A tryptophan sat on a helix of our target, the holo-[acyl-carrier-protein] synthase of Corynebacterium, in a site that also offered phenylalanines, charged side chains and polar loops. A nanobody was mutated against this surface, each candidate being built on the best design so far, the current lead. All structures and outcomes here were computer predictions rather than measurements, and real binding may differ.

The target sequence: MHVGTDIVQISAFASQLDVSGSTFTRVFTERERRECAAKPSPVASLAARWAAKEAYIKAWAQSRYGSPPAHSDVDFSDIEVVADAFGRVTIALRGSLVDAAPEATSLSLSHDGDYAIAVCVVG

The starting nanobody: QVQLVESGGGLVQAGGSLRLSCAASGFIVSMGYMYWYRQAPGKEREWVAAIYHSDGSTEYADSVKGRFTISRDNAKNTVYLQMNSLKPEDTAVYYCYVYLGSSYWGQGTQVTVSA

Predicted starting complex, target first:
């Protein structure tokens, strides 16, 4: 069992989304963008999902003792944050990660003020 | 547009030190996974160090652990690689790298360590 955590400053995240010519929105799937757009705080909800992807990567890196980080060539949209009918979140791996990366066993997100946090467990 | 410009490379004797800089524009360094890679002549490009965006935690390849330190200065939007106790085996072109929905590489800076 490996734990990863990440904290994202929402205002910095929002500034990065607004960078002209940026490809940063490609880290999110259409489903992730659509689900967050429906939330009371859409930008904070997207920031929490970015934190989730980072937390997952840290948990995965922890599980790869003695090996180079695997995520340097990972498409972050393949680490998709999905919600059930009750708003509970998990990570659904996509593409080449399905057979190459560990399943997340727990994910929790929160945001307050200018910060979003994620905690992810693999294994 | 995202740009990464490395500097600080040069020739140094074994046991010496160098500090590499990676000046970033078009994104905020605290929002990206920032990495250093290197490529020695005739070898594959290899990962050297990483700094994670939000908490600034760091990871290193075993071959440089204890000798190299990655850091960042958010006010200058710059990432550094402090290289101490340099060995001839550290001779390579060093590249700064970030992933922000796509991969972005700098042009590289040459480091040469003489015996």
């Amino acid at each position: 069992m490996h734990v990863g955590t990440d904290i994202v400053q929402i205002s910095a995240f929002a500034s990065q989304l607004d960078v002209s010519g940026s490809t940063f929105t490609r880290v999110f799937t259409e489903r992730e963008r659509r689900e967050c757009a429906a939330k009371p705080s859409p930008v904070a909800s997207l920031a929490a999902r970015w934190a989730a992807k980072e937390a997952y990567i840290k948990a995965w890196a922890q599980s790869r003792y003695g090996s180079p980080p695997a995520h340097s060539d990972v498409d972050f949209s393949d680490i998709e944050v999905v919600a059930d009918a009750f708003g509970r979140v998990t990570i659904a791996l996509r593409g080449s990660l399905v057979d190459a990366a560990p399943e997340a066993t727990s994910l929790s997100l929160s945001h307050d003020g200018d910060y979003a946090i994620a905690v992810c467990v693999v294994g | 547009q995202v740009q990464l410009v490395e500097s600080g490379g040069g020739l140094v004797q074994a046991g010496g030190s160098l500090r590499l800089s990676c000046a970033a524009s078009g994104f905020i360094v605290s929002m990206g996974y920032m990495y250093w890679y290197r490529q020695a002549p005739g070898k594959e490009r290899e990962w050297v160090a990483a700094i994670y965006h939000s908490d600034g935690s760091t990871e290193y390849a075993d071959s440089v652990k204890g000798r190299f330190t990655i850091s960042r200065d958010n006010a200058k939007n710059t990432v550094y690689l402090q290289m101490n106790s340099l060995k001839p085996e550290d001779t390579a072109v060093y590249y700064c790298y970030v992933y922000l929905g796509s991969s972005y590489w700098g042009q590289g800076t040459q480091v040469t360590v003489s015996a």

Residues were numbered sequentially along each chain, not by an antibody scheme. At the start, the binder's CDR1 loop lay against target Ala12, Phe13 and Gln16. CDR2 met that tryptophan, target Trp50, along with Asp6, Glu54 and Lys58, while CDR3 reached target Thr23, Phe24 and Phe76.

## Candidate 1

With p.Phe27Trp/p.Tyr35Trp/p.Tyr99Asn, predicted binding was improved. The larger ring of binder Trp27 rested on target Gln16, which phenylalanine had only grazed, while Trp35 kept target Ser72 and let go of His71. Binder Tyr99 had lain against target Asp75 and Phe76; asparagine kept Phe76 and added hydrogen bonds to the backbone of Ser72 and Val74. A small amide plausibly suited that loop, though no single mutation could claim the credit. This became the current lead.

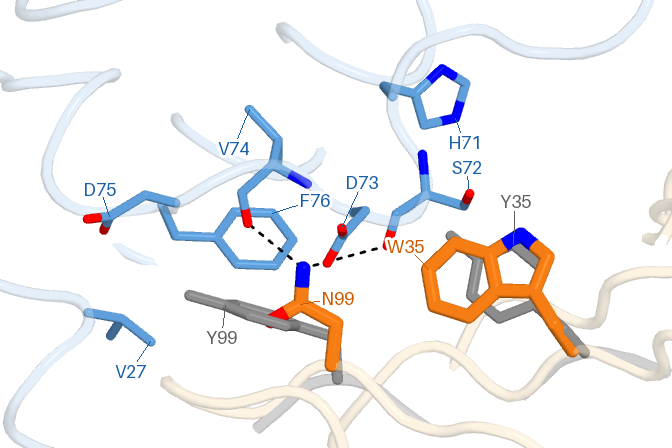
Binder mutations p.Tyr99Asn/p.Tyr35Trp beside target His71, Ser72, Val74 and Phe76, with old side chains gray, new ones orange and target residues blue. Dashes in these pictures mark polar contacts in a single prediction; the text follows the consensus of the predictions, so the two can differ.

## Candidate 2

Predicted binding was much weaker after p.Gly32Trp/p.Tyr33Phe/p.Tyr97His/p.Tyr104Phe, and no reliable binding position emerged. In the current lead, binder Tyr33 touched target Glu54, Ile57 and Phe76, while Tyr97 and Tyr104 hydrogen-bonded to target Ser72 and Thr23, respectively. Stripping their hydroxyls may have hurt, as may wedging tryptophan in where glycine skimmed target Glu54.

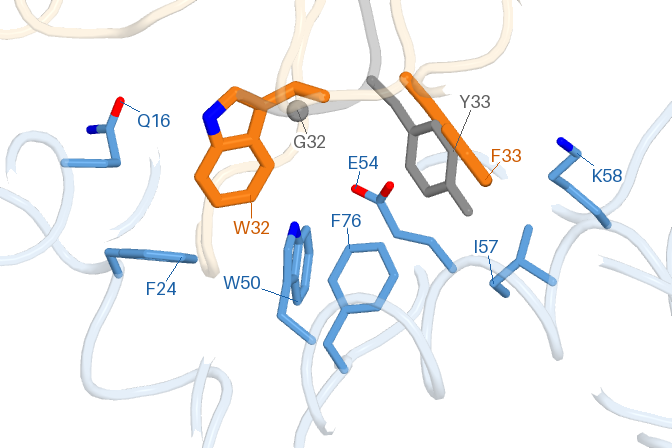
Binder p.Tyr33Phe/p.Gly32Trp near target Trp50, Glu54 and Ile57.

## Candidate 3

The combination p.Tyr33Thr/p.Trp35Tyr/p.Asn99Tyr/p.Leu100Phe greatly reduced predicted binding. It removed the binder's Asn99 amide from beside the target backbone and put a rigid ring where Leu100 had met target Phe24. It also shrank the side chains facing target Ile57 and Ser72. The resulting complex was too uncertain to show which mattered.

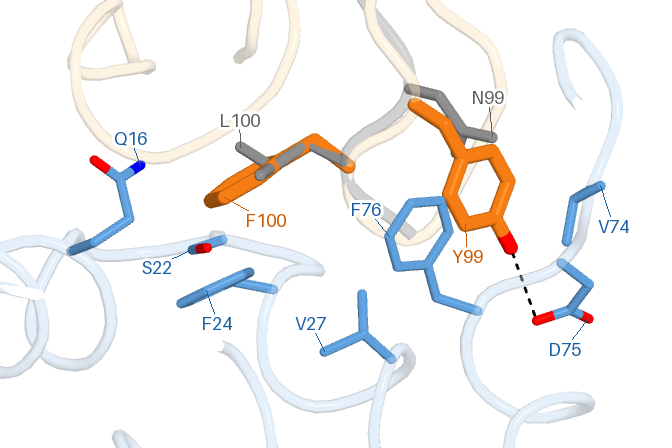
Binder p.Leu100Phe/p.Asn99Tyr with target Phe24, Val74 and Phe76.

## Candidate 4

For p.Tyr52Arg/p.Asp55Gly/p.Leu100Ile/p.Ser103Lys, predicted binding was stronger. Binder Lys103 formed a salt bridge with target Asp73, where serine had found no lasting partner. Binder Gly55 gave up a salt bridge to target Lys58, but also removed a negative charge near target Asp6, perhaps easing repulsion.

Binder Ile100 retained the backbone hydrogen bond to target Thr23 without leucine's packing against Phe24, and Arg52, like the tyrosine before it, hardly reached the target. All four mutations passed into the current lead.

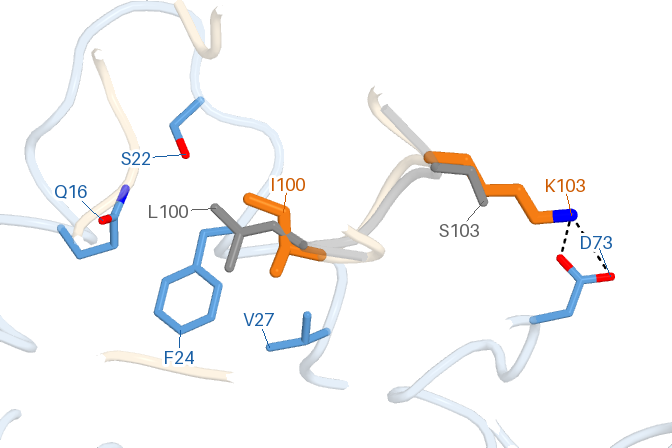
Binder p.Leu100Ile/p.Ser103Lys with target Phe24 and Asp73.

## Candidate 5

Restoring four starting residues, p.Trp27Phe/p.Trp35Tyr/p.Arg52Tyr/p.Asn99Tyr, left predicted binding far weaker. Binder Phe27 lost tryptophan's packing against target Gln16 and Phe24, and Tyr35 held target Ser72 but no longer Pro69 or His71. Binder Tyr99 traded bonds to the target backbone for one to Asp75. Although Tyr52 gained packing against target Ile57 and Lys58, the new contacts apparently did not make up for the old.

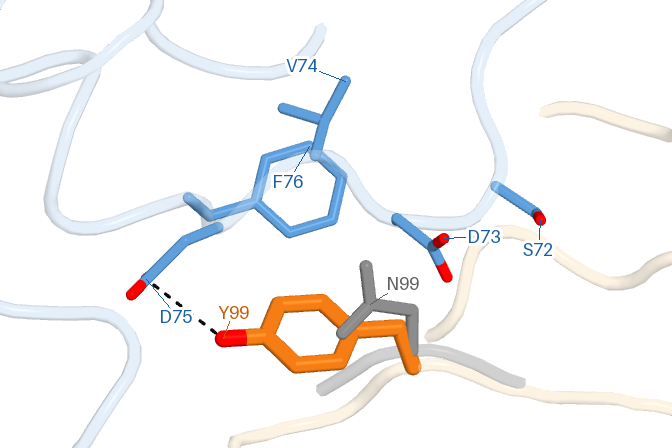
Binder p.Asn99Tyr beside target Ser72, Val74, Asp75 and Phe76.

## Candidate 6

Under p.Gly26Trp/p.Trp27Thr/p.Trp35Leu/p.Tyr97Asp, predicted binding was sharply reduced, and the nanobody could not be placed with confidence. Three binder rings had gone: Trp27 from target Gln16 and Phe24, and Trp35 and Tyr97 from the loop around target Ser72. Smaller replacements probably covered less surface, and bulk at binder position 26 may have disturbed its backbone bond to target Gln16.

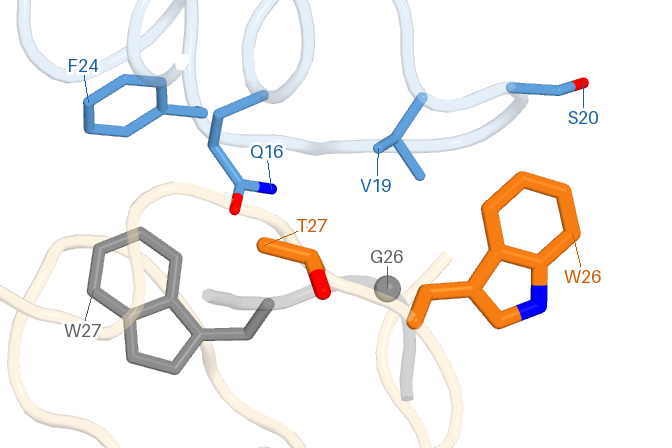
Binder p.Trp27Thr/p.Gly26Trp, laid onto the earlier pose, near target Gln16 and Phe24.

## Candidate 7

Next came p.Trp27Phe/p.His53Arg/p.Asn99Phe, and predicted binding was weaker. Binder Arg53 turned histidine's hydrogen bond to target Asp6 into a salt bridge and also engaged Trp50. However, binder Phe27 merely brushed target Gln16, and Phe99 lay along target Asp73 to Asp75 with a side chain unable to make asparagine's hydrogen bonds. Those losses may have outweighed the charge pairing.

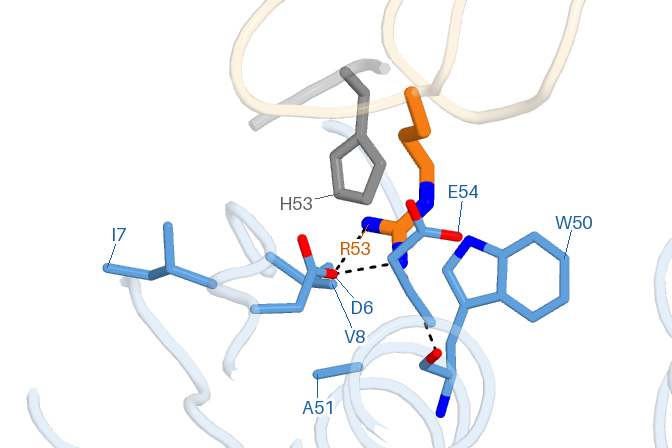
Binder p.His53Arg among target Asp6, Trp50 and Glu54.

## Candidate 8

The mutations p.Gly32Ile/p.Asn99Leu/p.Gly101Glu/p.Tyr104Phe made predicted binding much weaker, leaving no trustworthy structure. The binder lost the polar groups with which Asn99 had held the target backbone and Tyr104 had held target Thr23. Both glycines had lain close to the target, so crowding was another possible cause.

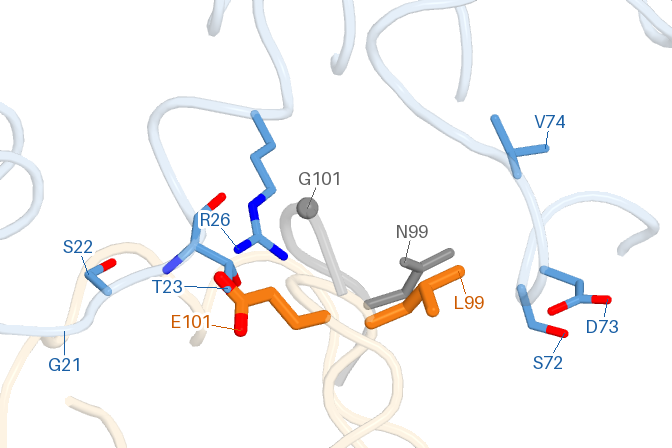
Binder p.Asn99Leu/p.Gly101Glu, overlaid on the earlier pose, with target Thr23, Arg26, Ser72 and Val74.

## Candidate 9

Predicted binding was improved by p.Tyr33Thr/p.His53Lys/p.Gly55Asp. Binder Lys53 kept histidine's packing against target Asp6 and Glu54, formed a salt bridge with Asp6 and hydrogen-bonded to the Ile7 backbone. A flexible, positive side chain seemed well matched to this acidic patch. Binder Asp55 recovered its salt bridge to target Lys58.

Binder Thr33 surrendered tyrosine's contacts with target Ile57 and His71, so that ring was dispensable in this combination. The three mutations were carried forward together as the current lead.

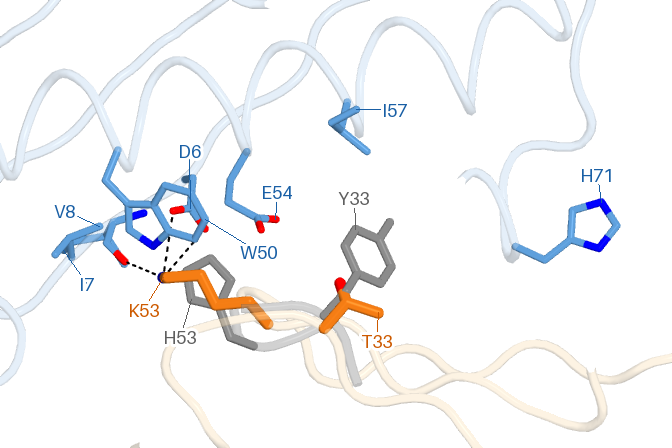
Binder p.His53Lys/p.Tyr33Thr with target Asp6, Ile7, Glu54 and Ile57.

## Candidate 10

With p.Gly26Ile/p.Asn99Lys/p.Tyr104Gln, predicted binding was greatly reduced. By now binder Asn99 was hydrogen-bonding to target Asp73, so lysine offered a complementary charge, yet no dependable complex resulted. Its length may have been unsuitable, but the candidate also replaced binder Tyr104, a partner of target Thr23, and added bulk near target Gln16 and Val19.

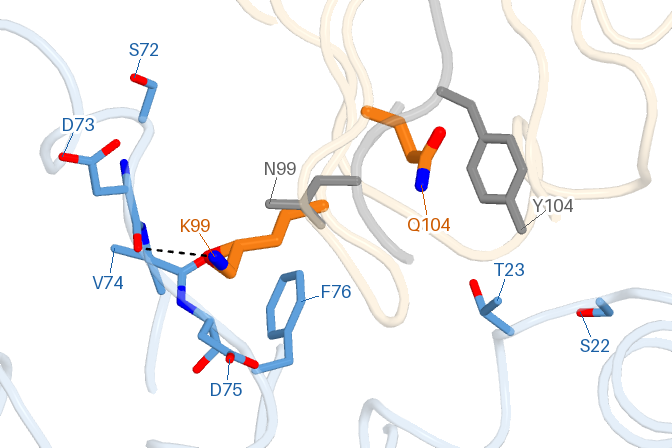
Binder p.Asn99Lys/p.Tyr104Gln with target Thr23 and Asp73.

## Candidate 11

The set p.Gly32Ser/p.Trp35Tyr/p.Lys53Arg/p.Ser54Gly reduced predicted binding. Binder Arg53 preserved lysine's bonds to target Asp6 and Ile7, but Gly54 lacked the hydroxyl with which serine could hold Asp6. Binder Tyr35 bonded to the target backbone at Ser72 instead of Ala70, and Ser32 stayed marginal. Losing the Ser54 bond was one plausible explanation, though it was not tested alone.

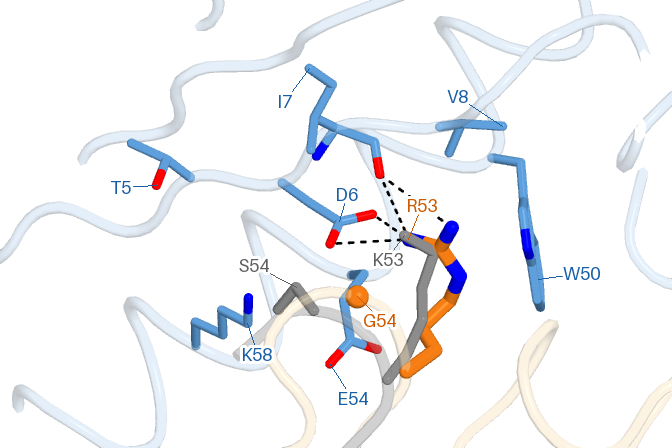
Binder p.Lys53Arg/p.Ser54Gly near target Asp6, Ile7 and Trp50.

## Candidate 12

After p.Met31Trp/p.Asp55Gln/p.Ile100Val/p.Gly101Ser, predicted binding was far weaker. Binder Trp31 added target Gln16 and Phe24 to methionine's packing partners, Ala12 and Phe13, and Ser101 leaned on target Arg26. But the nanobody shifted, and binder positions 1, 28, 31 and 100 lost their backbone hydrogen bonds. Neutral Gln55 also abandoned target Lys58. Extra bulk may have bought local packing at the expense of overall fit.

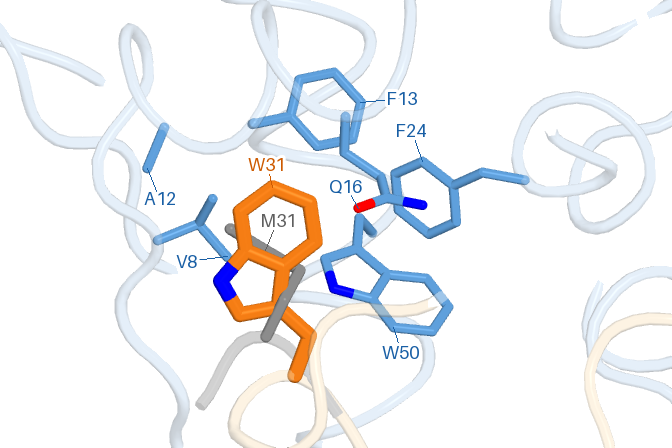
Binder p.Met31Trp among target Ala12, Phe13, Gln16 and Phe24.

## Candidate 13

Introducing p.Gly26Val/p.Lys53Val/p.Ile100Ser reduced predicted binding severely, and the arrangement of the chains became uncertain. Valine at binder position 53 had neither lysine's charge nor its reach toward target Asp6. Ser100 offered little hydrophobic surface to target Phe24, which Ile100 touched in the current lead, and Val26 restricted a formerly flexible backbone. Any of these could have contributed.

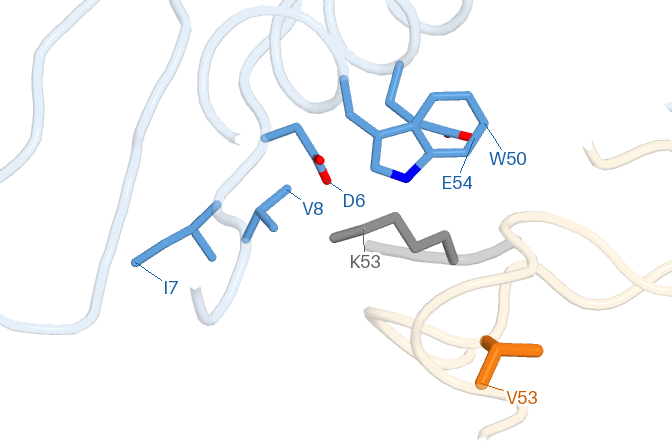
Binder p.Lys53Val, superimposed on the earlier pose, with target Asp6, Ile7 and Glu54.

## Candidate 14

Predicted binding was weaker with p.Trp27Phe/p.Ile28Leu/p.Trp35Tyr/p.Lys53Arg, although each swap was conservative. Binder Arg53 formed salt bridges to both target Asp6 and Glu54, and Tyr35 exchanged the bond to target Ala70 for one to His71. Meanwhile, binder Phe27 and Leu28 both lost packing against target Gln16, and Phe27 also lost Phe24. The added salt bridge seemingly could not offset the other changes.

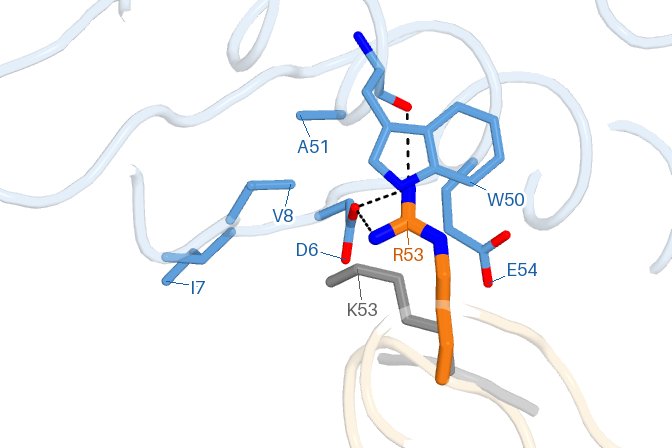
Binder p.Lys53Arg beside target Asp6, Trp50 and Glu54.

## Candidate 15

For p.Gly26Gln/p.Ile28Leu/p.Gly101Thr, predicted binding was much reduced, with no credible placement on the target. Binder Ile28 had rested on target Ala12 and Gln16, whereas the two glycines had made only glancing contact. The contacts explained little here; perhaps the glycines allowed loop shapes or a close approach that larger residues did not.

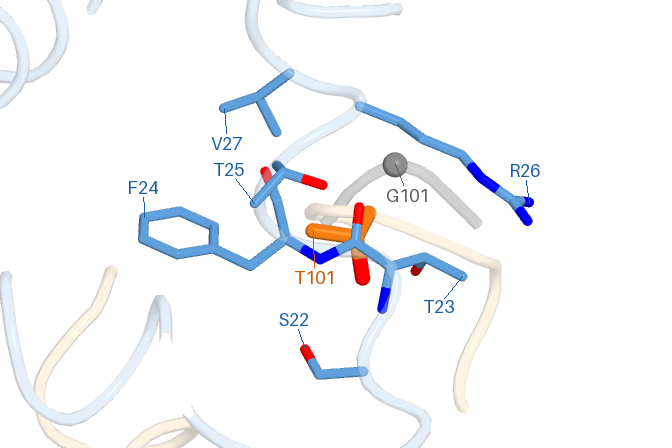
Binder p.Gly101Thr, laid onto the earlier pose, near target Thr23, Arg26 and Val27.

## Candidate 16

The combination p.Ile28Ser/p.Glu59His/p.Asn99Pro gave far weaker predicted binding. Binder Ser28 kept its backbone hydrogen bond to target Gln16 but lost isoleucine's packing there and at Ala12. Binder His59 dropped glutamate's contact with target Ala70, and Pro99, which had no hydrogen-bond donor, lost target Asp73. The interface thus thinned in three separate places.

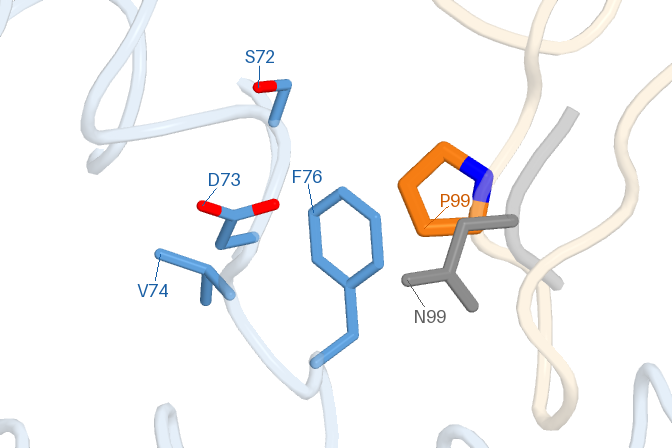
Binder p.Asn99Pro with target Ser72, Asp73, Val74 and Phe76.

## Candidate 17

With p.Trp27Arg/p.Ser54Arg/p.Ser102Thr, predicted binding was greatly reduced, and the new contacts could not be reliably modelled. The binder lost the ring that had covered target Gln16 and Phe24. Arginine may also have been too large where Ser54 had bonded to target Asp6, despite its favorable charge, and threonine added a branch where Ser102 had met target Thr23.

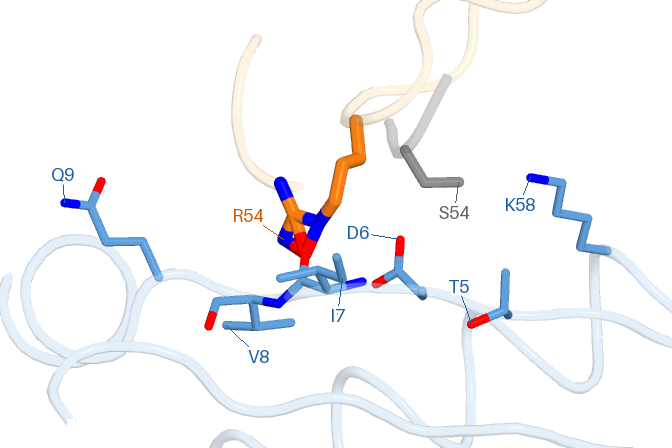
Binder p.Ser54Arg near target Asp6, Ile7 and Lys58.

## What the predictions favored

Candidate 9 was the best design overall, with much stronger predicted binding than the start and a confidently modelled interface. It carried p.Phe27Trp/p.Tyr33Thr/p.Tyr35Trp/p.Tyr52Arg/p.His53Lys/p.Tyr99Asn/p.Leu100Ile/p.Ser103Lys, position 55 having returned to aspartate.

Its sequence: QVQLVESGGGLVQAGGSLRLSCAASGWIVSMGTMWWYRQAPGKEREWVAAIRKSDGSTEYADSVKGRFTISRDNAKNTVYLQMNSLKPEDTAVYYCYVNIGSKYWGQGTQVTVSA

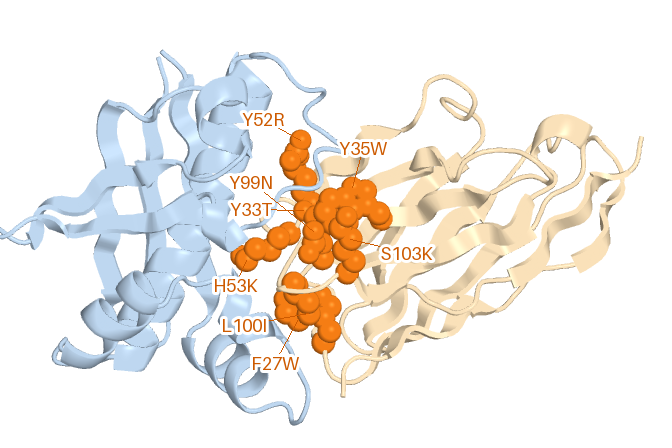
The whole final complex, with the target pale blue, the binder pale orange and side chains that differ from the start as orange spheres.

Because mutations always came in groups, preferences at single positions remained inferences. In CDR1, the predictions favored hydrophobic cover: a broad ring at binder position 27 over target Gln16 and Phe24, with Ile28 and Met31 against the helix bearing Ala12 and Phe13. In CDR2, they favored polar complementarity, with binder Lys53 and a small Ser54 holding target Asp6, and Asp55 paired with target Lys58.

Along the target loop from Ala70 to Asp73, the favored binder offered tryptophans at 35 and 47 and neutral hydrogen-bonding side chains, Tyr97 and Asn99. Target Thr23 was held by binder Tyr104 and the backbones of Ile100 and Ser102, with the isoleucine side chain against target Phe24.

The changes to avoid were those seen repeatedly, and only, in candidates with weaker predicted binding: replacing the binder's glycines at 26, 32 or 101, shrinking Trp27 or Trp35, exchanging Ile28, Asn99 or Tyr104, and placing arginine at 53, however attractive its salt bridges looked.